The target was beta-L-arabinobiosidase (hypBA2) from Bifidobacterium longum subsp. longum.

Target sequence: TNVDSASKSTTNVAKDADVTGTTYAEKDTNYPAKNAVDGKTVMESFWGTKGSENKTDTLNIKFKDGKQKIDDIRLYFYQSSSSQTISGYAEPANYKLEYQKDDGTWAPIADQVRTPNYAGANYNRIQFTPVETTTIRVTFTPQAGMAVGVKEIEAYNT

Starting antibody Fv, numbered sequentially along each chain: VH: QVQLVQSGAEVKKPGASVKVSCKAFGYTFTGHYLHWVRQAPGQGLEWVGWINPNSGDTNYAQKFQGRVTMTRDTSISTAYMELSRLRSDDTAVYYCARVRWGYDAFDIWGQGTMVTVSS VL: DIQMTQSPSSVSASVGDRVTIACRASQSISSWLNWYQQRPGKAPQLLIYAASSLQSGVPSRFSGSGSGTDFTLTINSLQPEDFATYYCQQSYYTPWTFGGGTKLEIK

Here is the predicted structure of the unmutated complex.
């Protein structure tokens, strides 16, 4: 029997996370970083980088319940369309995932399987060798002439 | 087997252009960025830029902006790098390299293409 | 741009020796640091990615360490095939940049 599989969490541990340390923070945009962890994947609730002069921007996610074991991150991007009033957003050209080690230093998340391979326009699932951490961060490189909008980031132990 | 195979050596005069090809085998061409890196004789490695073969988007080192054009033909799984207004300090071996997904490291390299620029 | 400083520029060593090669970034690159081996007349080959992760097929005598700005490649018990030039490379921020290389020569 799979008693160990019954102990796995289906809880999104990134929900309501502390986003302090996010570049281009709440004071710099109308689409604050807390929108990426509010549990909503709807079009108007996103962290947006429009107006940022940075070459990349980083979303910092400190789990509210401290150290967690995770192996599955889900990213939901906002993209502008003809049916929406908010312009200039597209999925990033690249995103980098890191976790914070116990000594406070950062390491890339290893052995990733991304679905889809490049940033998809909306939903992206990243599975990886489990890490135990209090904090993850994701650094986004935008497409030329565009900004990045993150509707939600979720983290799971699956 | 996964590999990148590049076009042959080129000899050019200053002011000319060169176009180097890089054909991918053994993996889904549009599933990975391709980068170009050069190495002058006896020197280290220098990054030129990348292309996303899926979208055609590019990013070039500022040193090459305005002189380099990276393109691809997805029907034959081939990327190209064209460098114009050549000068003697462009003499180098030019490599294409595939980026390992998620780690941003060059896991597969082409064999290199020597471009010699001489007056 | 991020400058990568590699030392020493060359090292002479014997089979069986332990060698360390240093790489310093001009600003923090977290752990986005790769190491490559280049044998004469050949393209570079990936050894280490993400500062310390060993590429598949690379012997365990190679190891990497460090984060932030200071990184080290260690080769334990050198073998004849290890005499080559080694490059560090940051992939944190474009343009991606390489160290100047370390040529490892037989003593």
């Amino acid at each position: 029997t799979n008693v160990d599989s019954a102990s796995k969490s289906t809880t999104n541990v990134a929900k309501d996370a502390d986003v302090t340390g996010t570049t281009y923070a709440e004071k710099d945009t109308n689409y604050p970083a807390k929108n990426a962890v509010d549990g909503k994947t709807v079009m108007e609730s996103f962290w947006g980088t429009k107006g940022s002069e940075n070459k990349t921007d980083t979303l910092n996610i400190k789990f509210k319940d401290g150290k967690q074991k995770i192996d599955d991150i889900r990213l939901y991007f906002y993209q502008s369309s003809s049916s929406q009033t908010i312009s200039g957003y597209a999925e990033p050209a690249n995103y980098k995932l890191e976790y914070q080690k116990d000594d406070g230093t950062w390491a890339p998340i290893a052995d990733q399987v991304r679905t889809p391979n490049y940033a998809g326009a909306n939903y992206n699932r990243i599975q990886f060798t489990p890490v135990e951490t209090t904090t993850i961060r994701v650094t986004f490189t935008p497409q030329a002439g565009m900004a990045v909008g993150v509707k939600e980031i979720e983290a799971y132990n699956t | 087997q996964v590999q990148l195979v590049q076009s042959g050596a080129e000899v050019k005069k200053p002011g000319a252009s060169v176009k180097v090809s890089c054909k991918a085998f053994g993996y889904t061409f549009t599933g990975h960025y391709l980068h170009w890196v050069r190495q002058a004789p006896g020197q280290g490695l220098e990054w030129v830029g990348w292309i996303n073969p899926n979208s055609g988007d590019t990013n070039y080192a500022q040193k090459f902006q305005g002189r380099v054009t990276m393109t691809r033909d997805t029907s034959i799984s081939t990327a190209y790098m064209e460098l114009s207004r050549l000068r003697s300090d462009d003499t180098a071996v030019y490599y294409c390299a595939r980026v390992r997904w998620g780690y941003d490291a060059f896991d597969i390299w082409g064999q290199g293409t020597m471009v010699t620029v001489s007056s | 741009d991020i400058q990568m400083t590699q030392s020493p520029s060359s090292v002479s060593a014997s089979v069986g020796d332990r060698v360390t090669i240093a790489c310093r970034a001009s600003q923090s690159i977290s752990s986005w640091l790769n190491w490559y081996q280049q044998r004469p007349g050949k393209a570079p080959q990936l050894l280490i990615y993400a500062a310390s992760s060993l590429q598949s097929g690379v012997p365990s005598r190679f190891s990497g360490s460090g984060s932030g700005t200071d990184f080290t490649l260690t080769i334990n018990s050198l073998q004849p095939e290890d005499f080559a030039t080694y490059y560090c490379q940051q992939s944190y921020y474009t343009p991606w940049t390489f160290g100047g290389g370390t040529k490892l020569e037989i003593k």

All structures and binding effects described here were predicted by computation, and none was measured experimentally.

## Round 1: light 32 and 53

When W to Y at light position 32 and S to Y at light position 53 were applied to the starting design, the first baseline, binding was predicted to weaken greatly. Light W32 had rested against target K96, E98 and P108 and hydrogen-bonded to E98, whereas light S53 had no stable contact. Tyrosine offers a smaller ring and lacks the indole NH, which may have mattered, but the variant could not be placed reliably on the target. Neither substitution was kept.

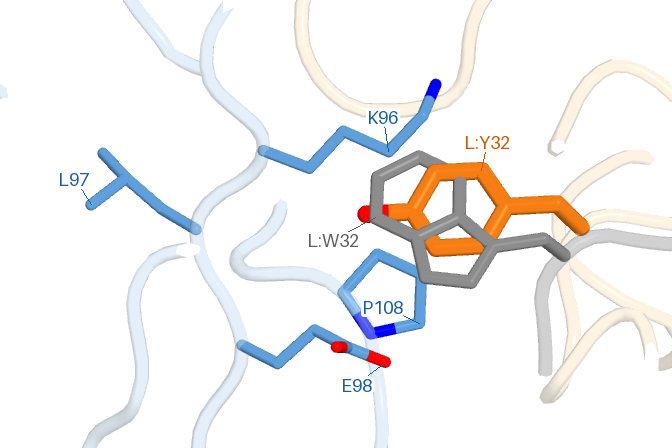
W to Y at light position 32, with the old side chain gray, the new one orange, and target K96, L97, E98 and P108 blue. Dashes in these pictures mark polar contacts in a single prediction; a bond that most other predictions lack is treated as absent in the text.

## Round 2: heavy 101

Relative to the baseline, W to H at heavy position 101 greatly weakened the predicted association. This CDR-H3 tryptophan had lain against target R114, N117 and Y118 and hydrogen-bonded to the N117 backbone. No dependable binding mode emerged with histidine, suggesting that the smaller, more polar ring was insufficient in this background. The baseline stood.

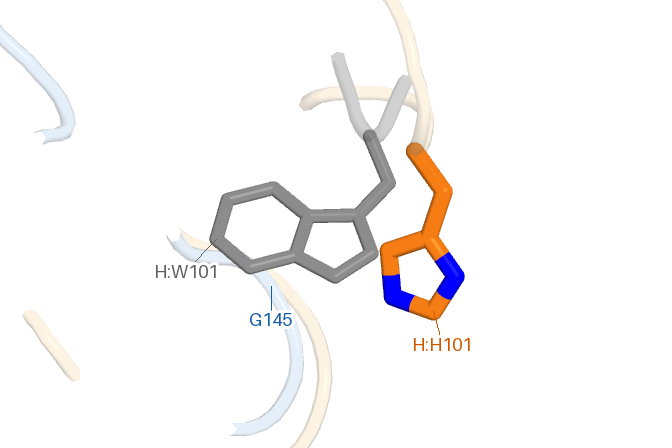
W to H at heavy position 101 near target G145, with the old binder overlaid on the new pose.

## Round 3: light 28 and 32

The substitutions were S to E at light position 28 and W to Y at light position 32, and the modelled hold on the target was probably looser. Neither residue at light 28 made a lasting contact. Light Y32 still covered target K96, E98 and P108 but lacked the hydrogen bond to E98. The binder also shifted: heavy Y33 and Y103 lost their bonds to the backbones of target A93 and D111, respectively, and heavy N54 left target Y118. These losses may explain the result, and the pair was dropped.

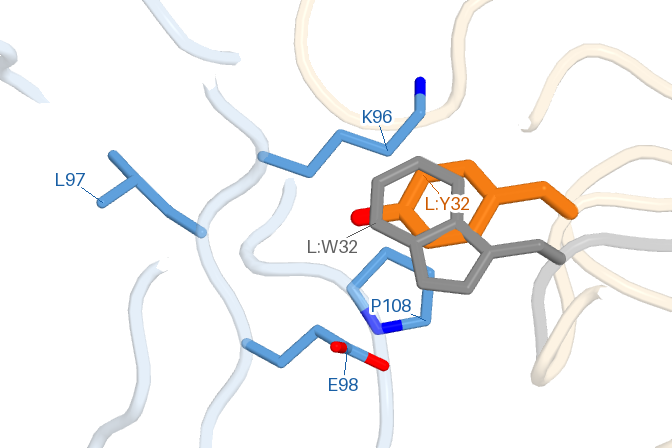
W to Y at light position 32, beside target K96, L97, E98 and P108.

## Round 4: light 32 and 93

Versus the baseline, a variant with W to Y at light position 32 and Y to W at light position 93 was predicted to bind far worse. It altered both the ring over target K96, E98 and P108 and the ring against target K55. Its placement was too uncertain to show which mattered, and it was discarded.

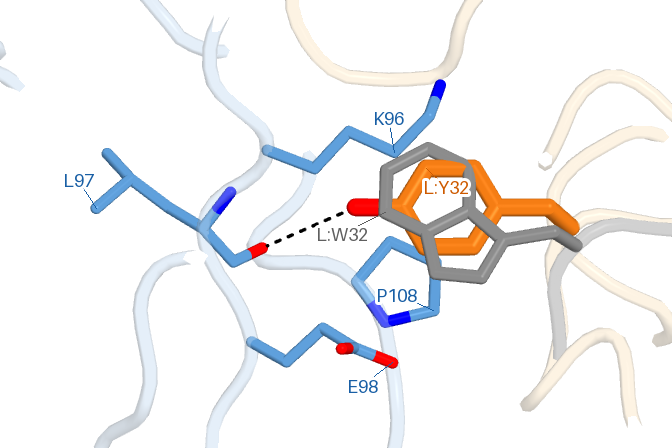
Target K96, L97, E98 and P108 around the W to Y substitution at light position 32.

## Round 5: light 92

When Y to W at light position 92 was applied, binding was predicted to strengthen. The CDR-L3 tyrosine had only grazed target K96, while tryptophan brushed K96, E98 and T139. The larger ring may have covered this surface more fully. However, heavy Y103 lost its contact with target A110 and its hydrogen bonds to target D111, so the contacts did not clearly explain the gain. This variant became the baseline.

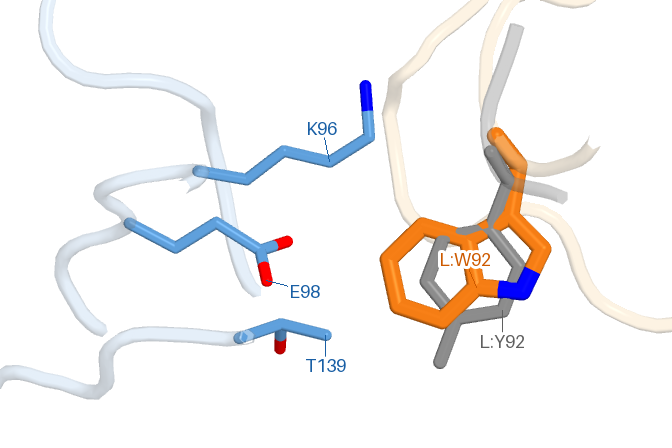
Y to W at light position 92, with target K96, E98 and T139.

## Round 6: light 31, 32 and 92

Relative to the baseline, S to Y at light position 31 with W to Y at light positions 32 and 92 sharply weakened the computed association. Light S31 had hydrogen-bonded to the backbone of target W106, a role that a bulky tyrosine might fill poorly. The set also shrank the ring at light 32 and undid the preceding gain. No reliable complex was available to separate these effects, and the set was rejected.

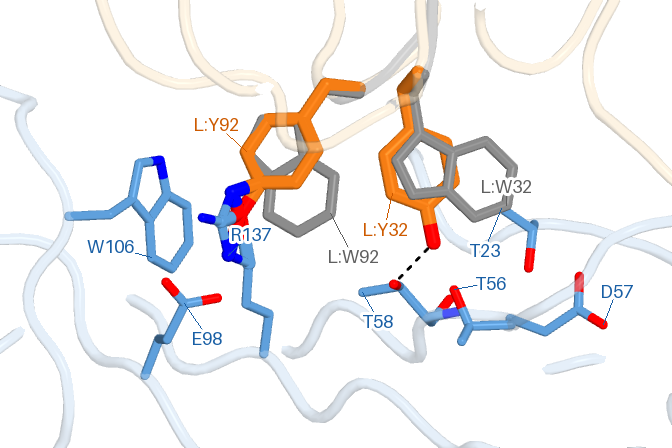
W to Y at light positions 32 and 92, with the old binder overlaid on the new pose near target T56, E98, W106 and R137.

## Round 7: light 32, 92 and 96

The substitution was W to Y at each of light positions 32, 92 and 96, and the predicted hold was far looser. Light W96 had made no persistent contact, but the other two tryptophans had both bordered target K96 and E98. Shrinking them together plausibly removed useful aromatic surface, although the new contacts could not be established. The baseline was retained.

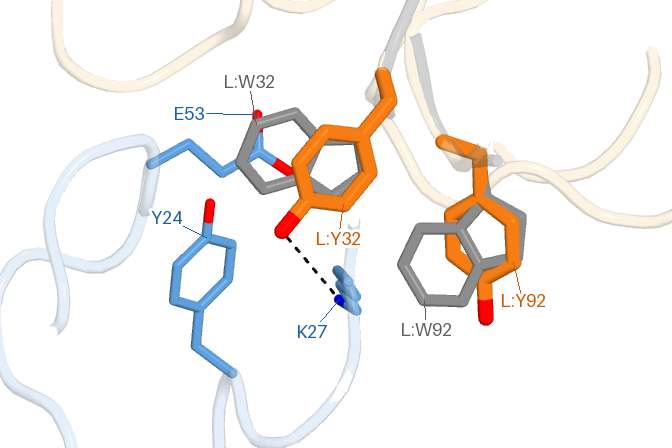
W to Y at light positions 32 and 92, with target Y24, K27 and E53 and the old binder superimposed on the new pose.

## Round 8: heavy 54, light 32 and 92

Versus the baseline, N to R at heavy position 54 with W to Y at light positions 32 and 92 gave far worse predicted binding. Heavy N54 in CDR-H2 had sat against target Y118, and arginine is much longer and positively charged. Its own effect remained unknown, because the pose was uncertain and the same light-chain pair had featured in the two preceding losses. Nothing was carried forward.

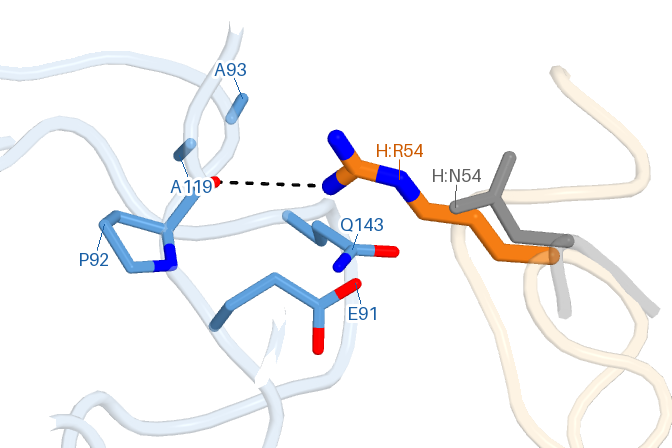
N to R at heavy position 54, with the old binder overlaid on the new pose beside target E91, P92, A93, A119 and Q143.

## Round 9: light 27, 32, 53, 94 and 96

When the light chain received Q to E at position 27, W to Y at position 32, S to R at position 53, T to Y at position 94 and W to Y at position 96, binding was predicted to strengthen. Light positions 27, 53, 94 and 96 had all lacked stable contacts. Now light R53 formed a salt bridge with target D111, light Y94 and Y96 hydrogen-bonded to target N94, and light Y94 also leaned on target T141. Light E27 only skimmed target K55.

Light Y32 preserved the packing on target K96, E98 and P108, and hydrogen-bonded to the L97 backbone instead of E98. Elsewhere, heavy N54 gained a bond to target Y118, and heavy Y103 reached target P108 and the I109 backbone, while light S31 lost its bond to target W106.

The added polar contacts may have accommodated light Y32, as may light W92, which every earlier Y32 variant had lacked. No single substitution could be credited, and all five entered the baseline.

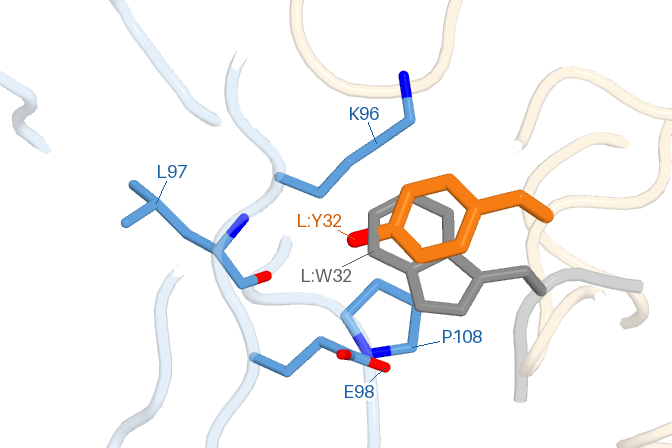
W to Y at light position 32, shown with target K96, L97, E98 and P108.

## Round 10: light 53 and 92

Relative to the baseline, R to V at light position 53 and W to Q at light position 92 greatly weakened the modelled association. Valine could not keep the salt bridge to target D111, and glutamine lacked the ring that had lain on target K96 and T139. The binder adopted a different pose, with light V53 just reaching target E53 and light Q92 hydrogen-bonding to target Y31 and S87. These bonds apparently did not compensate for the original site, and the pair was dropped.

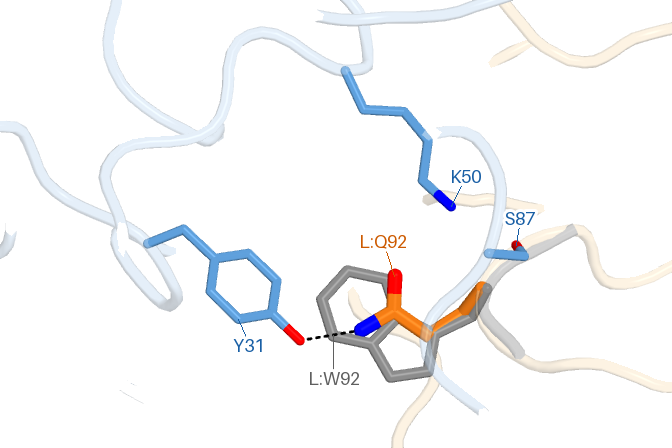
W to Q at light position 92, with target Y31, K50 and S87 and the old binder overlaid on the new pose.

## Round 11: heavy 33 and 101, light 93

The substitutions were Y to F at heavy position 33, W to H at heavy position 101 and Y to T at light position 93, and the predicted hold was tighter. Heavy Y33 had by then only marginal contact with target A93 and Y118, whereas phenylalanine, lacking the hydroxyl, settled against Y118. Heavy H101 stayed on target N117 and Y118 but gave up R114. Light Y93 had contacted target K55, T56 and T141, while threonine merely brushed T56. Light Y94 gained a backbone hydrogen bond to target K55, and heavy Y103 left target P108.

Heavy H101 had been strongly unfavorable alone in round 2, so its effect probably depended on the surrounding interface or was offset by its companions. All three substitutions joined the baseline.

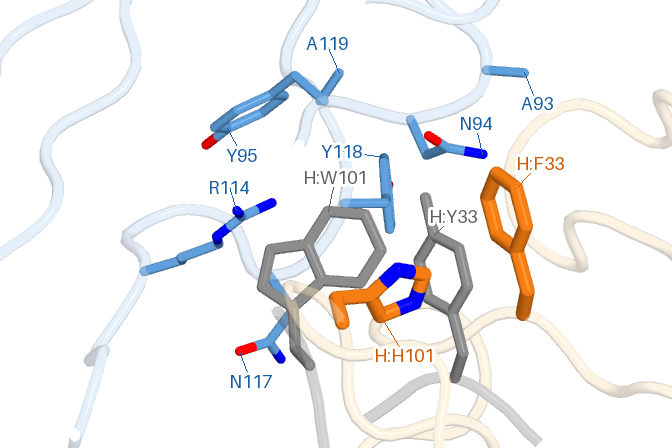
W to H at heavy position 101 and Y to F at heavy position 33, with target residues including A93, R114, N117 and Y118.

## Round 12: heavy 32 and 102

Versus the baseline, a variant with H to Y at heavy position 32 and G to A at heavy position 102 was predicted to bind about equally well. Heavy 32 exchanged a hydrogen bond to target N117 for packing against it. Heavy G102 had lightly touched target Y95, K96, Q112 and R114, while alanine rested on Q112. Heavy N52 also gained contact with target Y118. The exchanges appeared to balance, and the baseline was unchanged.

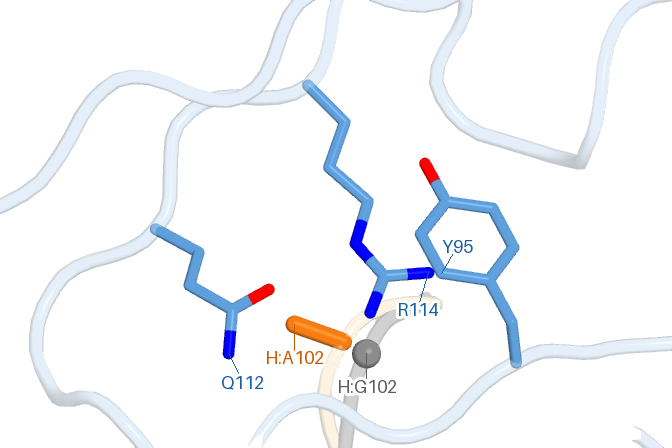
G to A at heavy position 102, with target Y95, Q112 and R114.

## Round 13: heavy 33

When F to E at heavy position 33 was applied, binding was predicted to weaken greatly. Phenylalanine had lain against target Y118, and the glutamate variant found no convincing pose. A charged carboxylate is costly to bury, so this site probably needed an aromatic or otherwise nonpolar surface. Heavy F33 was kept.

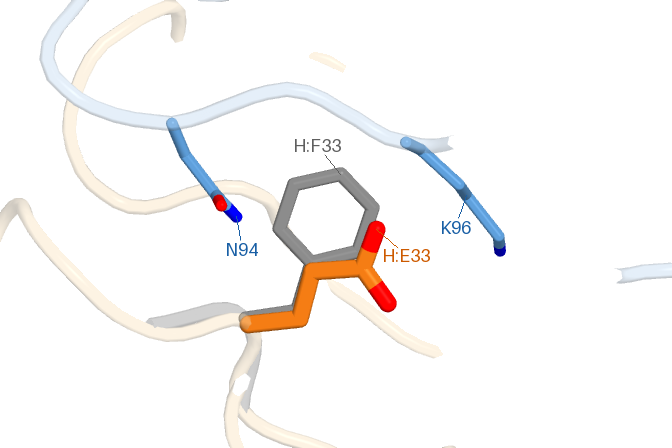
F to E at heavy position 33, with the old binder superimposed on the new pose near target N94 and K96.

## Round 14: heavy 102

Relative to the baseline, G to A at heavy position 102 alone did not appreciably alter the predicted association. The added methyl group turned glancing contacts into packing against target Q112 and R114. However, heavy W50 lost contact with target A93, and light R53 lost its salt bridge to target D111, possibly cancelling the benefit. Glycine was retained.

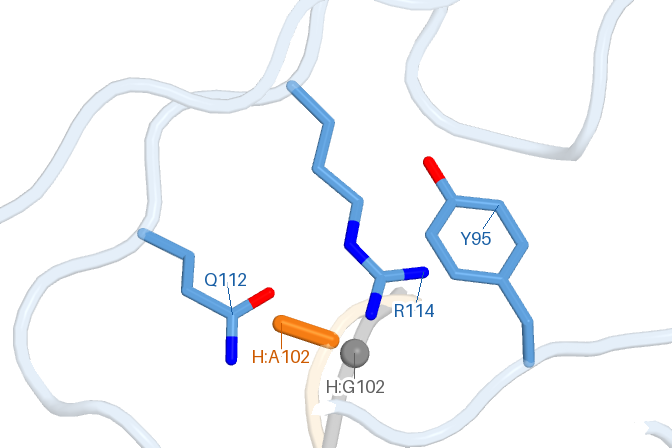
Target Y95, Q112 and R114 around the G to A substitution at heavy position 102.

## Resulting design and target preferences

The best design was the one from round 11: VH: QVQLVQSGAEVKKPGASVKVSCKAFGYTFTGHFLHWVRQAPGQGLEWVGWINPNSGDTNYAQKFQGRVTMTRDTSISTAYMELSRLRSDDTAVYYCARVRHGYDAFDIWGQGTMVTVSS VL: DIQMTQSPSSVSASVGDRVTIACRASESISSYLNWYQQRPGKAPQLLIYAASRLQSGVPSRFSGSGSGTDFTLTINSLQPEDFATYYCQQSWTYPYTFGGGTKLEIK

It combined the substitutions of rounds 5, 9 and 11 and was predicted to bind far better than the starting design, through a confidently modelled interface.

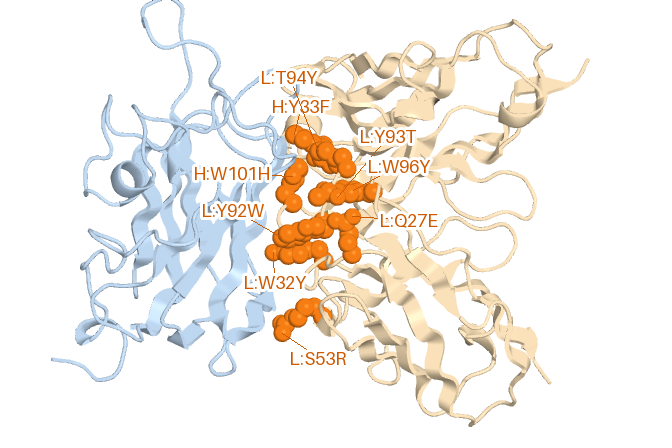
The whole final complex, with the target pale blue, the binder pale orange and side chains that differ from the start as orange spheres.

The predictions favored aromatic cover over two target patches. Light Y32 and W92 together covered target K96, E98, P108 and T139, and tryptophan at light 92 was the only substitution that helped in isolation. Target N117 and Y118 were engaged by heavy H32, F33, N54 and H101. Polar partners surrounded these patches: light S30 for target E98, the backbones of light S91 and W92 for target K96, light Y94 for target N94, and heavy Y103 for the backbone of target I109, D111 and Q112. Positively charged light R53 paired with target D111, although that bridge did not appear indispensable.

The predictions disfavored glutamate at heavy 33 and the joint loss of arginine at light 53 and tryptophan at light 92, while glycine and alanine served about equally at heavy 102. They also argued against shrinking the tryptophans at light 32 or heavy 101 without support, since smaller rings there were favored only in designs that also carried light W92 and the added light-chain polar contacts.